Changing a minibinder against a Serratia fonticola winged helix-turn-helix protein

The target is a winged helix-turn-helix domain-containing protein from Serratia fonticola.

Target sequence: MEYIFNDSVIFKENEGLRYKNQSHAAIKLSVLQSGLLAEIIKAQSEPIHRDVLLDRVWERNSYPPSNSSLNHNVAFLRKSLKELGINDAIIAVHRLGFKLGGGG

Starting minibinder sequence: MSIAERLRARADELQAELDEIAKFIEEARAEGKDKEEVDELADDNSWYAADVRKIKRYVDKYNNKPIAYDLQLIAIFIKEIREKIEEVLA

Co-folded model of the target and the binder:
């Protein structure tokens, strides 16, 4: 899948994050990081539950589901997007999961 | 000892650290400082404790390499939680 943040940063599931005007990834993403971001984007404005993410991304890729791995990879994505100028891209929904932010 | 035994032993070590951090969190709550931050640290600590408990089962079900990596992540998060809660209590 492909998604554009703020008309400036492109996510492509098999390539990572890059500026729209560059031909190579500024930040490479792991399989878990790419799948995680893709699932959050697919849910659009709806929050997606932690257990759904662990099932679709972790278990589907034969990784042990864990909240520590989920939290780490969300933090990595938030930091990566912030470094590229995209603030509040992933919103934590208390005791449920995560949703795509309103743009940043 | 086997890789699985080493992973279980490491999980036990991290569980002990998480239990100790839970005590510091209760001290911080008793002092009433930085309630929102302390509550967030408590949630994280609880989630990592649950992860550590599950990892003992996972050594029989999943490849050891991702499990070892998850234990490394938990150790990093424990260090971060400890640093933050000690700063609150300072």

Every structure and binding outcome here comes from computer prediction, and none has been measured.

1. The W47D mutant is set against the starting design, our first baseline, and its predicted binding is indistinguishable. W47, on the binder's second helix, lies against the target's R50, N67 and N71. The much smaller aspartate reaches only N67, while the binder's D51 gains a hydrogen bond to that same residue. The new bond may offset the lost packing, or the tryptophan may contribute less than its size suggests. The baseline keeps W47.

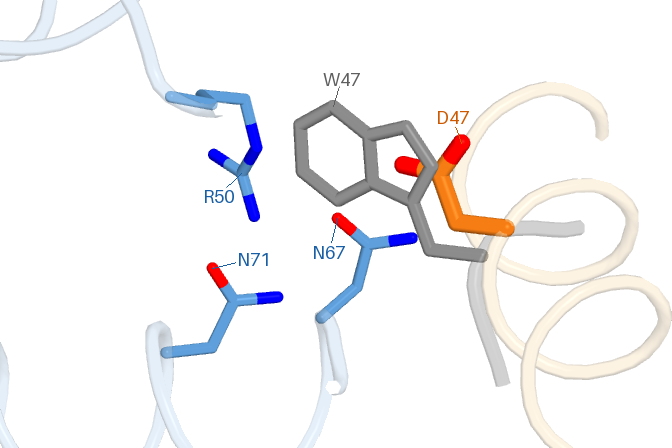
W47D beside target R50, N67 and N71, with the old side chain in gray, the new one in orange and the target's residues in blue. Each close-up shows one of several predicted models, with close polar atoms joined by dashes; the description keeps to bonds found in a majority of the models.

2. Given D39E, predicted binding to the target drops. D39, also on the second helix, has no persistent contact with the target, and glutamate keeps its charge while adding just a methylene group. Yet the mutant cannot be placed on the target with confidence, so there are no new contacts to explain the loss. The change is discarded.

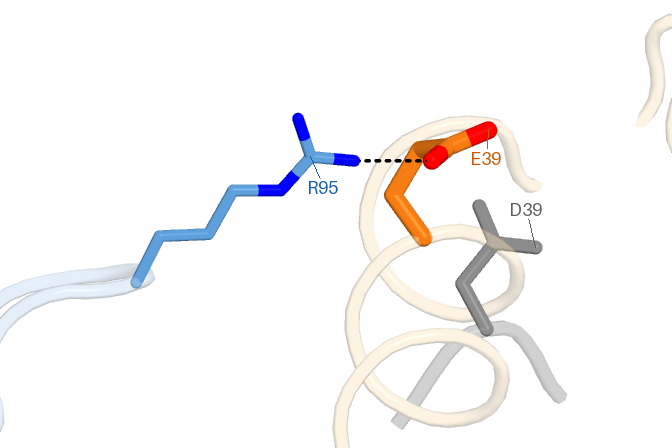
The D39E change, shown with target R95.

3. With D70N, binding is computed to be far stronger than for the baseline. D70, on the binder's third helix, hydrogen-bonds to the target's S66. Asparagine instead packs against S66, and its backbone forms a hydrogen bond to target S68. Along the second helix, binder D51 gains a hydrogen bond to S66 and binder D43 settles against target R95, although binder R29 also comes close to the like charge of R95.

Asparagine is about the size of aspartate but neutral. A plausible reading is that burying two acids, D51 and D70, near the same serine is costly, and that removing one charge lets the helices sit better. D70N becomes the baseline.

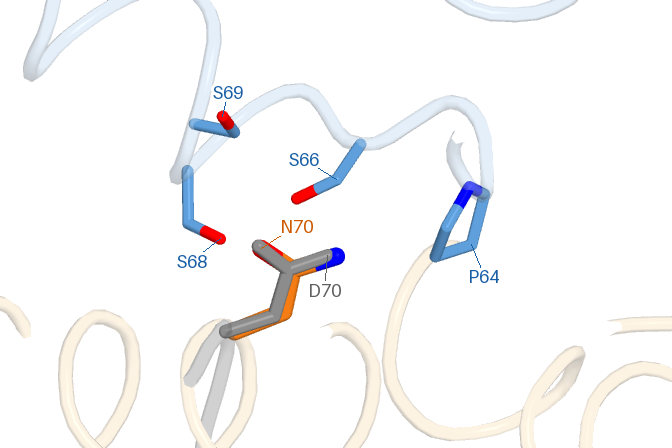
The D70N change among target P64, S66, S68 and S69.

4. P66H is predicted to reduce affinity. The binder's P66 sits early in the third helix against target Y63 and P64, and histidine touches the same pair. The differences lie elsewhere: binder D51 trades its hydrogen bond to target S66 for one to S68, binder N70 bonds to the backbone of target P64, and binder D43 and R29 draw away from target R95. Proline restricts the backbone and offers a compact nonpolar ring, so the larger, more polar histidine may seat this end of the helix less well. P66 stays.

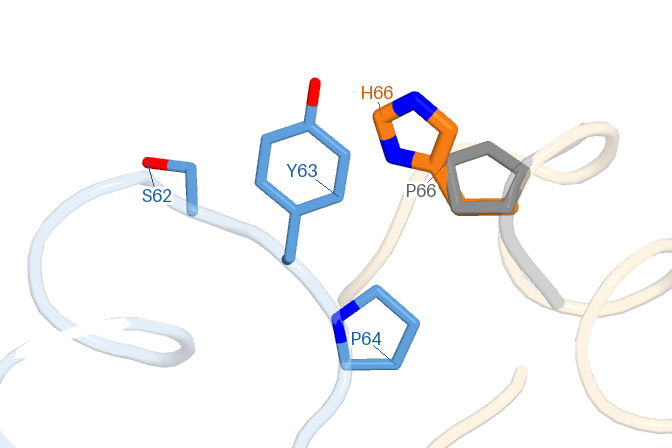
The P66H change next to target S62, Y63 and P64.

5. Relative to the baseline, L73W leaves the modelled association with the target about the same. L73, on the third helix, rests on target S68 and H72, whereas tryptophan rests on H72 alone. Binder Y69 loses its hydrogen bond to H72, and binder R29 is no longer near target R95. There seems to be room for a large ring here, but no net reward for it. Leucine is kept.

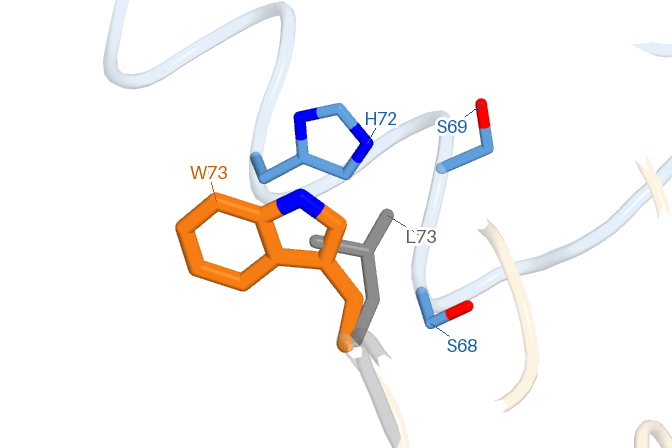
The L73W change with target S68, S69 and H72.

6. Set against the baseline, the Y48H mutant is predicted to be the inferior binder. Y48, on the second helix, packs against target S68 and hydrogen-bonds to target N71. The shorter histidine still touches S68 and now bonds to it, as does binder D51, but the link to N71 is gone. Binder N70 also loses its backbone bond to S68, and binder I74 no longer touches that serine. Tyrosine's reach probably matters both for meeting N71 and for keeping the two helices arranged around S68. Y48 is retained.

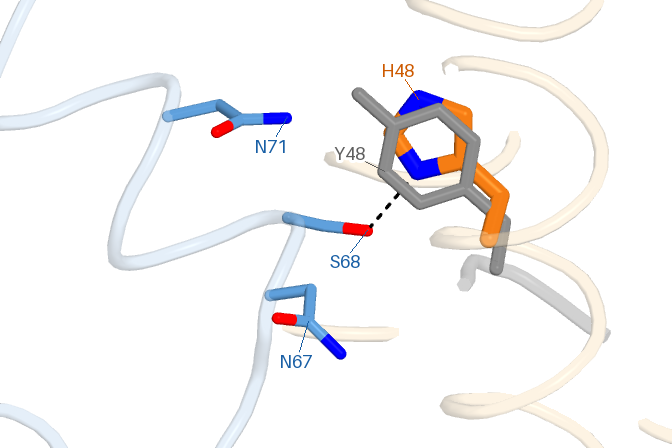
The Y48H change near target N67, S68 and N71.

7. Given E40Y, the binder's predicted affinity rises. E40, on the second helix, only grazes the target's H94, while tyrosine packs against it. An aromatic ring offers histidine a broad, flat surface that a flexible glutamate cannot, which is the likely source of the gain. The improvement comes even though binder D51 loses its hydrogen bond to target S66 and binder Y58 loses its bond to the backbone of target P65. E40Y joins D70N in the baseline.

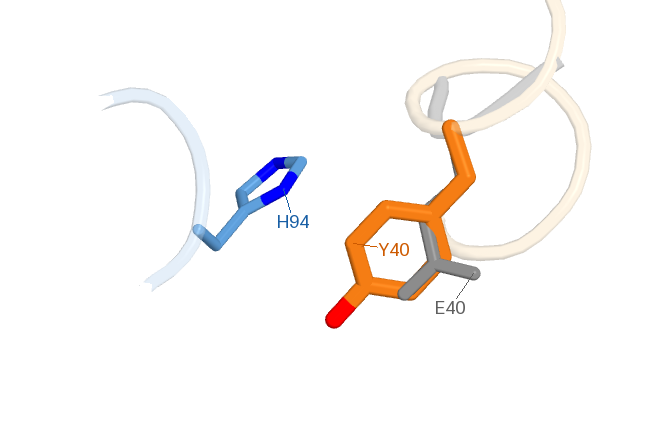
The E40Y change beside target H94.

8. With N64P and P66H together, predicted binding comes out far weaker than for the baseline. Binder position 64, at the start of the third helix, makes no lasting target contact as either residue, and H66 touches target Y63 and P64 as proline does. However, binder Y58 comes away from target P64 and P65, and binder D51 exchanges its hydrogen bond to target N67 for one to S68. Binder L73 gains contact with target S69. Relocating a proline may reshape the turn between the helices, though this mutant alone cannot divide the blame between its changes. Neither is kept.

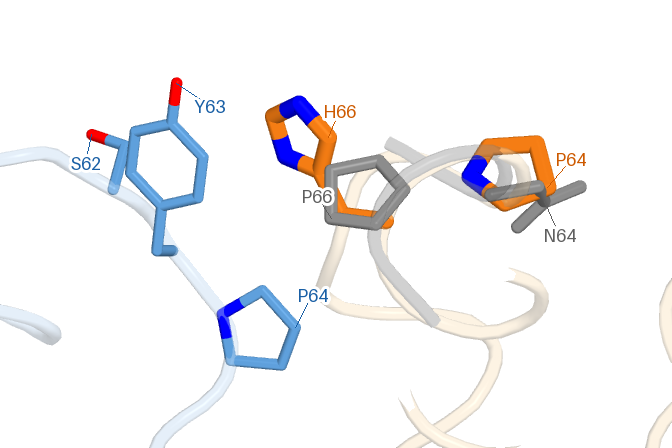
The P66H and N64P mutant, shown with target S62, Y63 and P64.

9. The pair Y40W and P66A is affinity-reducing in the prediction. Locally the tryptophan looks attractive, since it packs against target A92 as well as H94 and hydrogen-bonds to H94. The alanine keeps contact with target P64 but no longer reaches Y63.

Binder Y58 regains its bond to the backbone of target P65, and binder L73 touches target S69. Against that, the third helix loses the Y69 bond to target H72, the N70 backbone bond to target S68 and the I74 contact with S68. Removing the proline could account for this loosening, but tryptophan is not tested alone and may share responsibility. The baseline is unchanged.

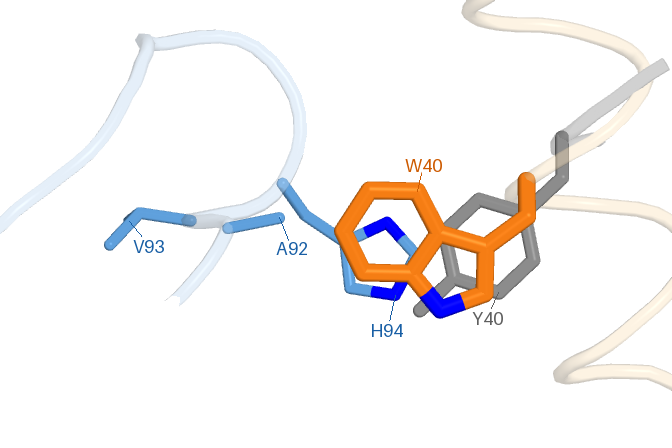
The Y40W change with target A92, V93 and H94.

10. P66H alone, now made on the baseline containing Y40, weakens the predicted association. Histidine again preserves the contacts with target Y63 and P64. Binder D51 loses its hydrogen bond to target N67 and binder N70 stops packing on target S66, while Y58 and L73 make the same gains as in mutant 9. Histidine has now fared worse on two baselines, which supports a structural role for proline. The loss is smaller than in mutant 8, suggesting that N64P adds harm of its own there. P66 stays.

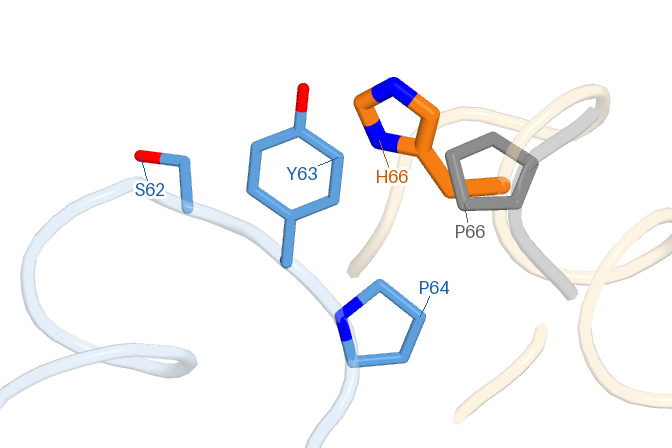
The P66H change alongside target S62, Y63 and P64.

11. The W47D mutant is set against the present baseline, and its modelled binding is inferior. Tryptophan here lies against target R50 and N67. Aspartate gives up R50, stays against N67 and bonds to it through its own backbone. Binder N70 switches from packing on target S66 to hydrogen-bonding with it and with the backbone of target P64, and binder Y58 bonds to the backbone of target P65. Binder I74 loses touch with target S68. The added bonds apparently fail to repay the lost packing. The same change is neutral in mutant 1, so its effect seems to depend on the surrounding sequence. It is not adopted.

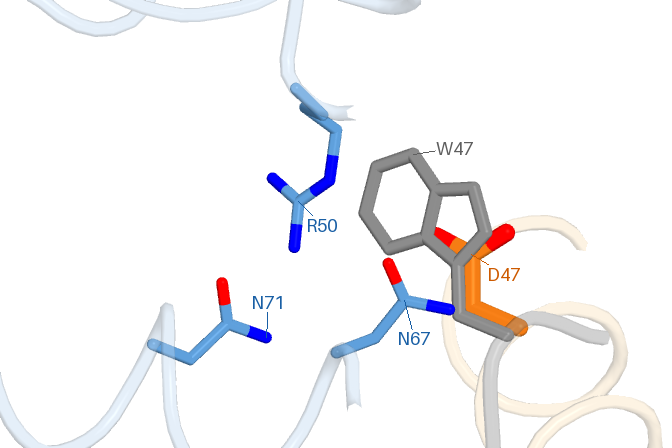
The W47D change with target R50, N67 and N71.

12. Given W47D together with I55V, predicted binding rises. D47 behaves as in mutant 11, leaving target R50 while packing on target N67 and bonding to it through the backbone. Position 55, further along the binder's second helix, has no stable target contact as isoleucine or valine. This time no contacts change elsewhere.

Only I55V separates this mutant from the last, so it makes the difference when D47 is present, although the contacts do not show how. Trimming a methyl group might let the binder's helices accommodate the aspartate without disturbing the rest of the interface. Whether valine would help alone is unknown. Both changes enter the baseline.

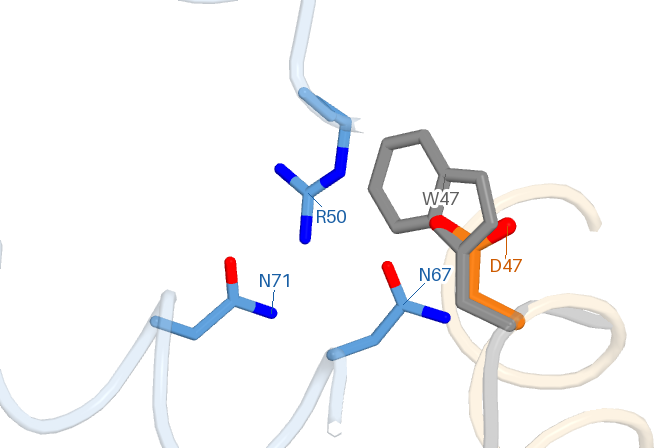
The W47D change of the W47D and I55V mutant, beside target R50, N67 and N71.

13. With Y58F, computed binding is about equal to the baseline's. Y58, late in the second helix, lies against target P64 and P65, and phenylalanine does likewise. Aromatic rings pack well on prolines, and the hydroxyl appears dispensable. That fits the way its residue's bond to the P65 backbone comes and goes in earlier mutants without tracking the outcome. Tyrosine is kept.

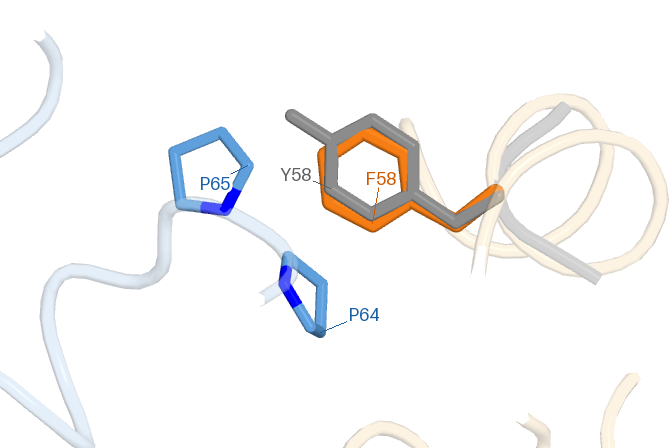
The Y58F change against target P64 and P65.

14. R57K is affinity-neutral by prediction. Neither side chain at this second-helix position holds a contact with the target, and both are long and positively charged, so the interface has little reason to respond. R57 remains.

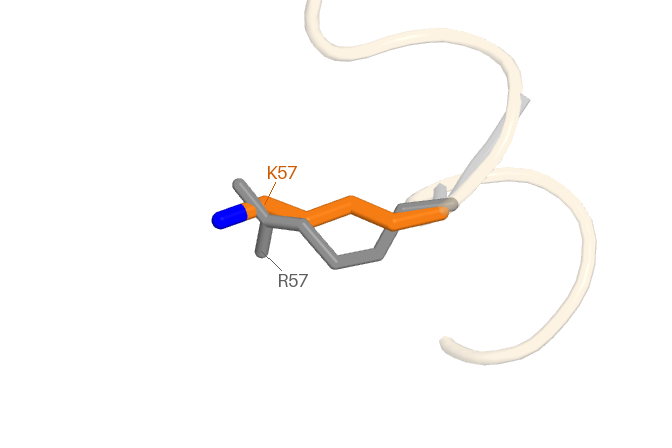
The R57K change, with no target residue close enough to be drawn.

15. Relative to the baseline, L73Y does not appreciably alter the predicted association. Tyrosine keeps leucine's contacts with target S68 and H72 and adds S69. Binder F77 reaches target N71 and binder Y58 bonds to the backbone of target P65, but binder Y69 loses its hydrogen bond to H72. The same bond is lost with tryptophan in mutant 5, so a large ring here may displace Y69 and cancel any benefit. L73 stays.

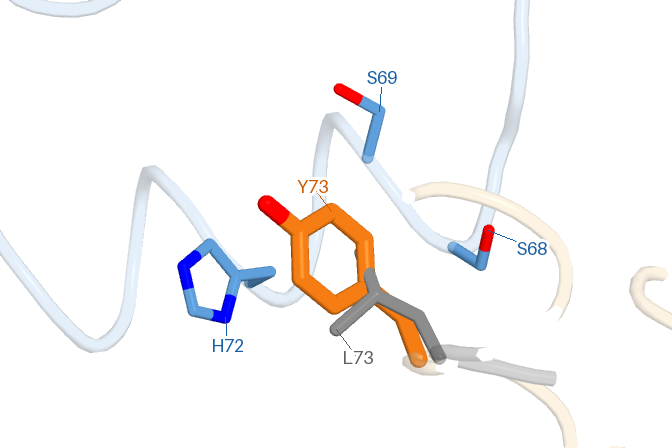
The L73Y change near target S68, S69 and H72.

16. The D39T mutant is compared with the baseline, and their predicted binding is indistinguishable. D39 now just brushes target R95, and threonine brushes both H94 and R95. A negative charge seems unnecessary at this fringe position. Together with mutant 2, this hints that a short side chain suits it better than a longer one, though the baselines differ. D39 is kept.

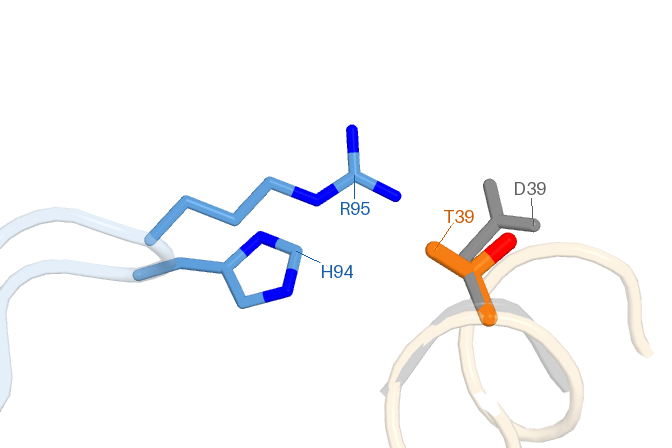
The D39T change with target H94 and R95.

17. Given Y48D and I67F, predicted binding drops sharply. In the baseline, Y48 packs on target S68 and bonds to target N71, while I67, on the binder's third helix, touches target P64. The mutant yields no reliable bound arrangement, so its contacts cannot be read. Aspartate removes the ring and puts another acid near binder D47 and D51, and phenylalanine may crowd the space by P64. Either or both could be responsible, and neither is kept.

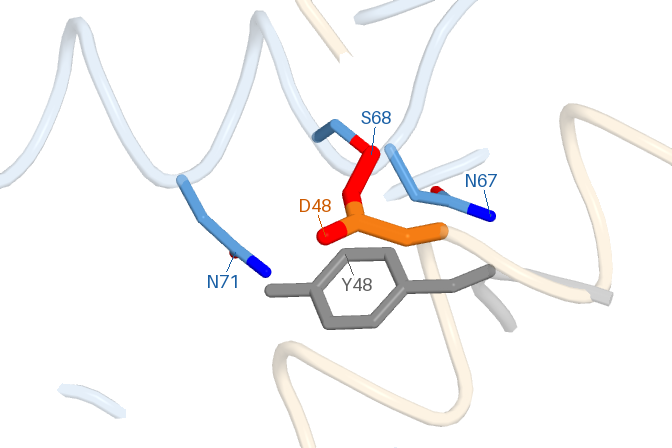
The Y48D change of the Y48D and I67F mutant, with target N67, S68 and N71.

The best design overall is mutant 12, which carries E40Y, W47D, I55V and D70N. It is predicted to bind far better than the starting design, and its interface is modelled with confidence.

Final sequence: MSIAERLRARADELQAELDEIAKFIEEARAEGKDKEEVDYLADDNSDYAADVRKVKRYVDKYNNKPIAYNLQLIAIFIKEIREKIEEVLA

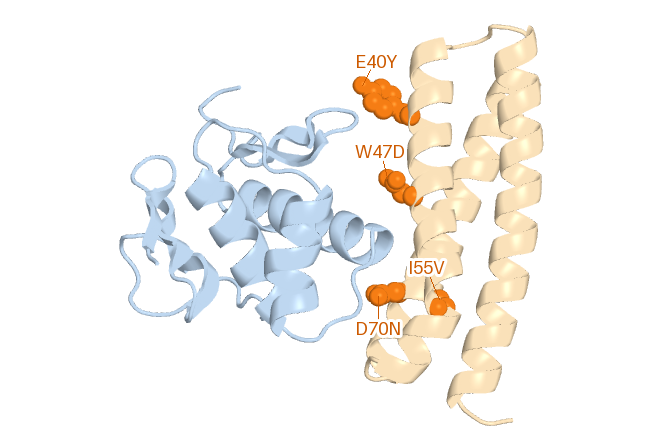
The whole final complex, with the target in pale blue, the binder in pale orange and the side chains that differ from the start as orange spheres.

The predictions favor a binder that lays two helices along the target's stretch from S62 to H72. At the polar centre, binder D51 hydrogen-bonds to N67 and to the backbone of N67 and S68, while neutral N70 suits the site by S66 much better than aspartate. Binder position 48 favors tyrosine, which spans target S68 and N71. Aspartate at 47 improves on tryptophan only when paired with V55.

On one flank, target Y63, P64 and P65 are covered by the binder's Y58, Y62, P66 and I67, with phenylalanine serving equally at 58. On the other, binder L73, I74 and F77 supply nonpolar packing around target S68 and H72, and Y69 bonds to H72. At the target's H94 and R95, the predictions favor a tyrosine ring at binder position 40 against the histidine, with D43 bonding to H94 and forming a salt bridge to R95. Several of these binder residues, including D43, D51 and Y62, are never varied, so their importance rests on their modelled contacts alone.

The predictions argue against replacing P66, moving that proline to 64, shortening Y48, lengthening D39 to glutamate or keeping a negative charge at 70. Larger rings at 73 bring no predicted gain, and extra contacts at one position are best judged by what happens to the rest of the interface.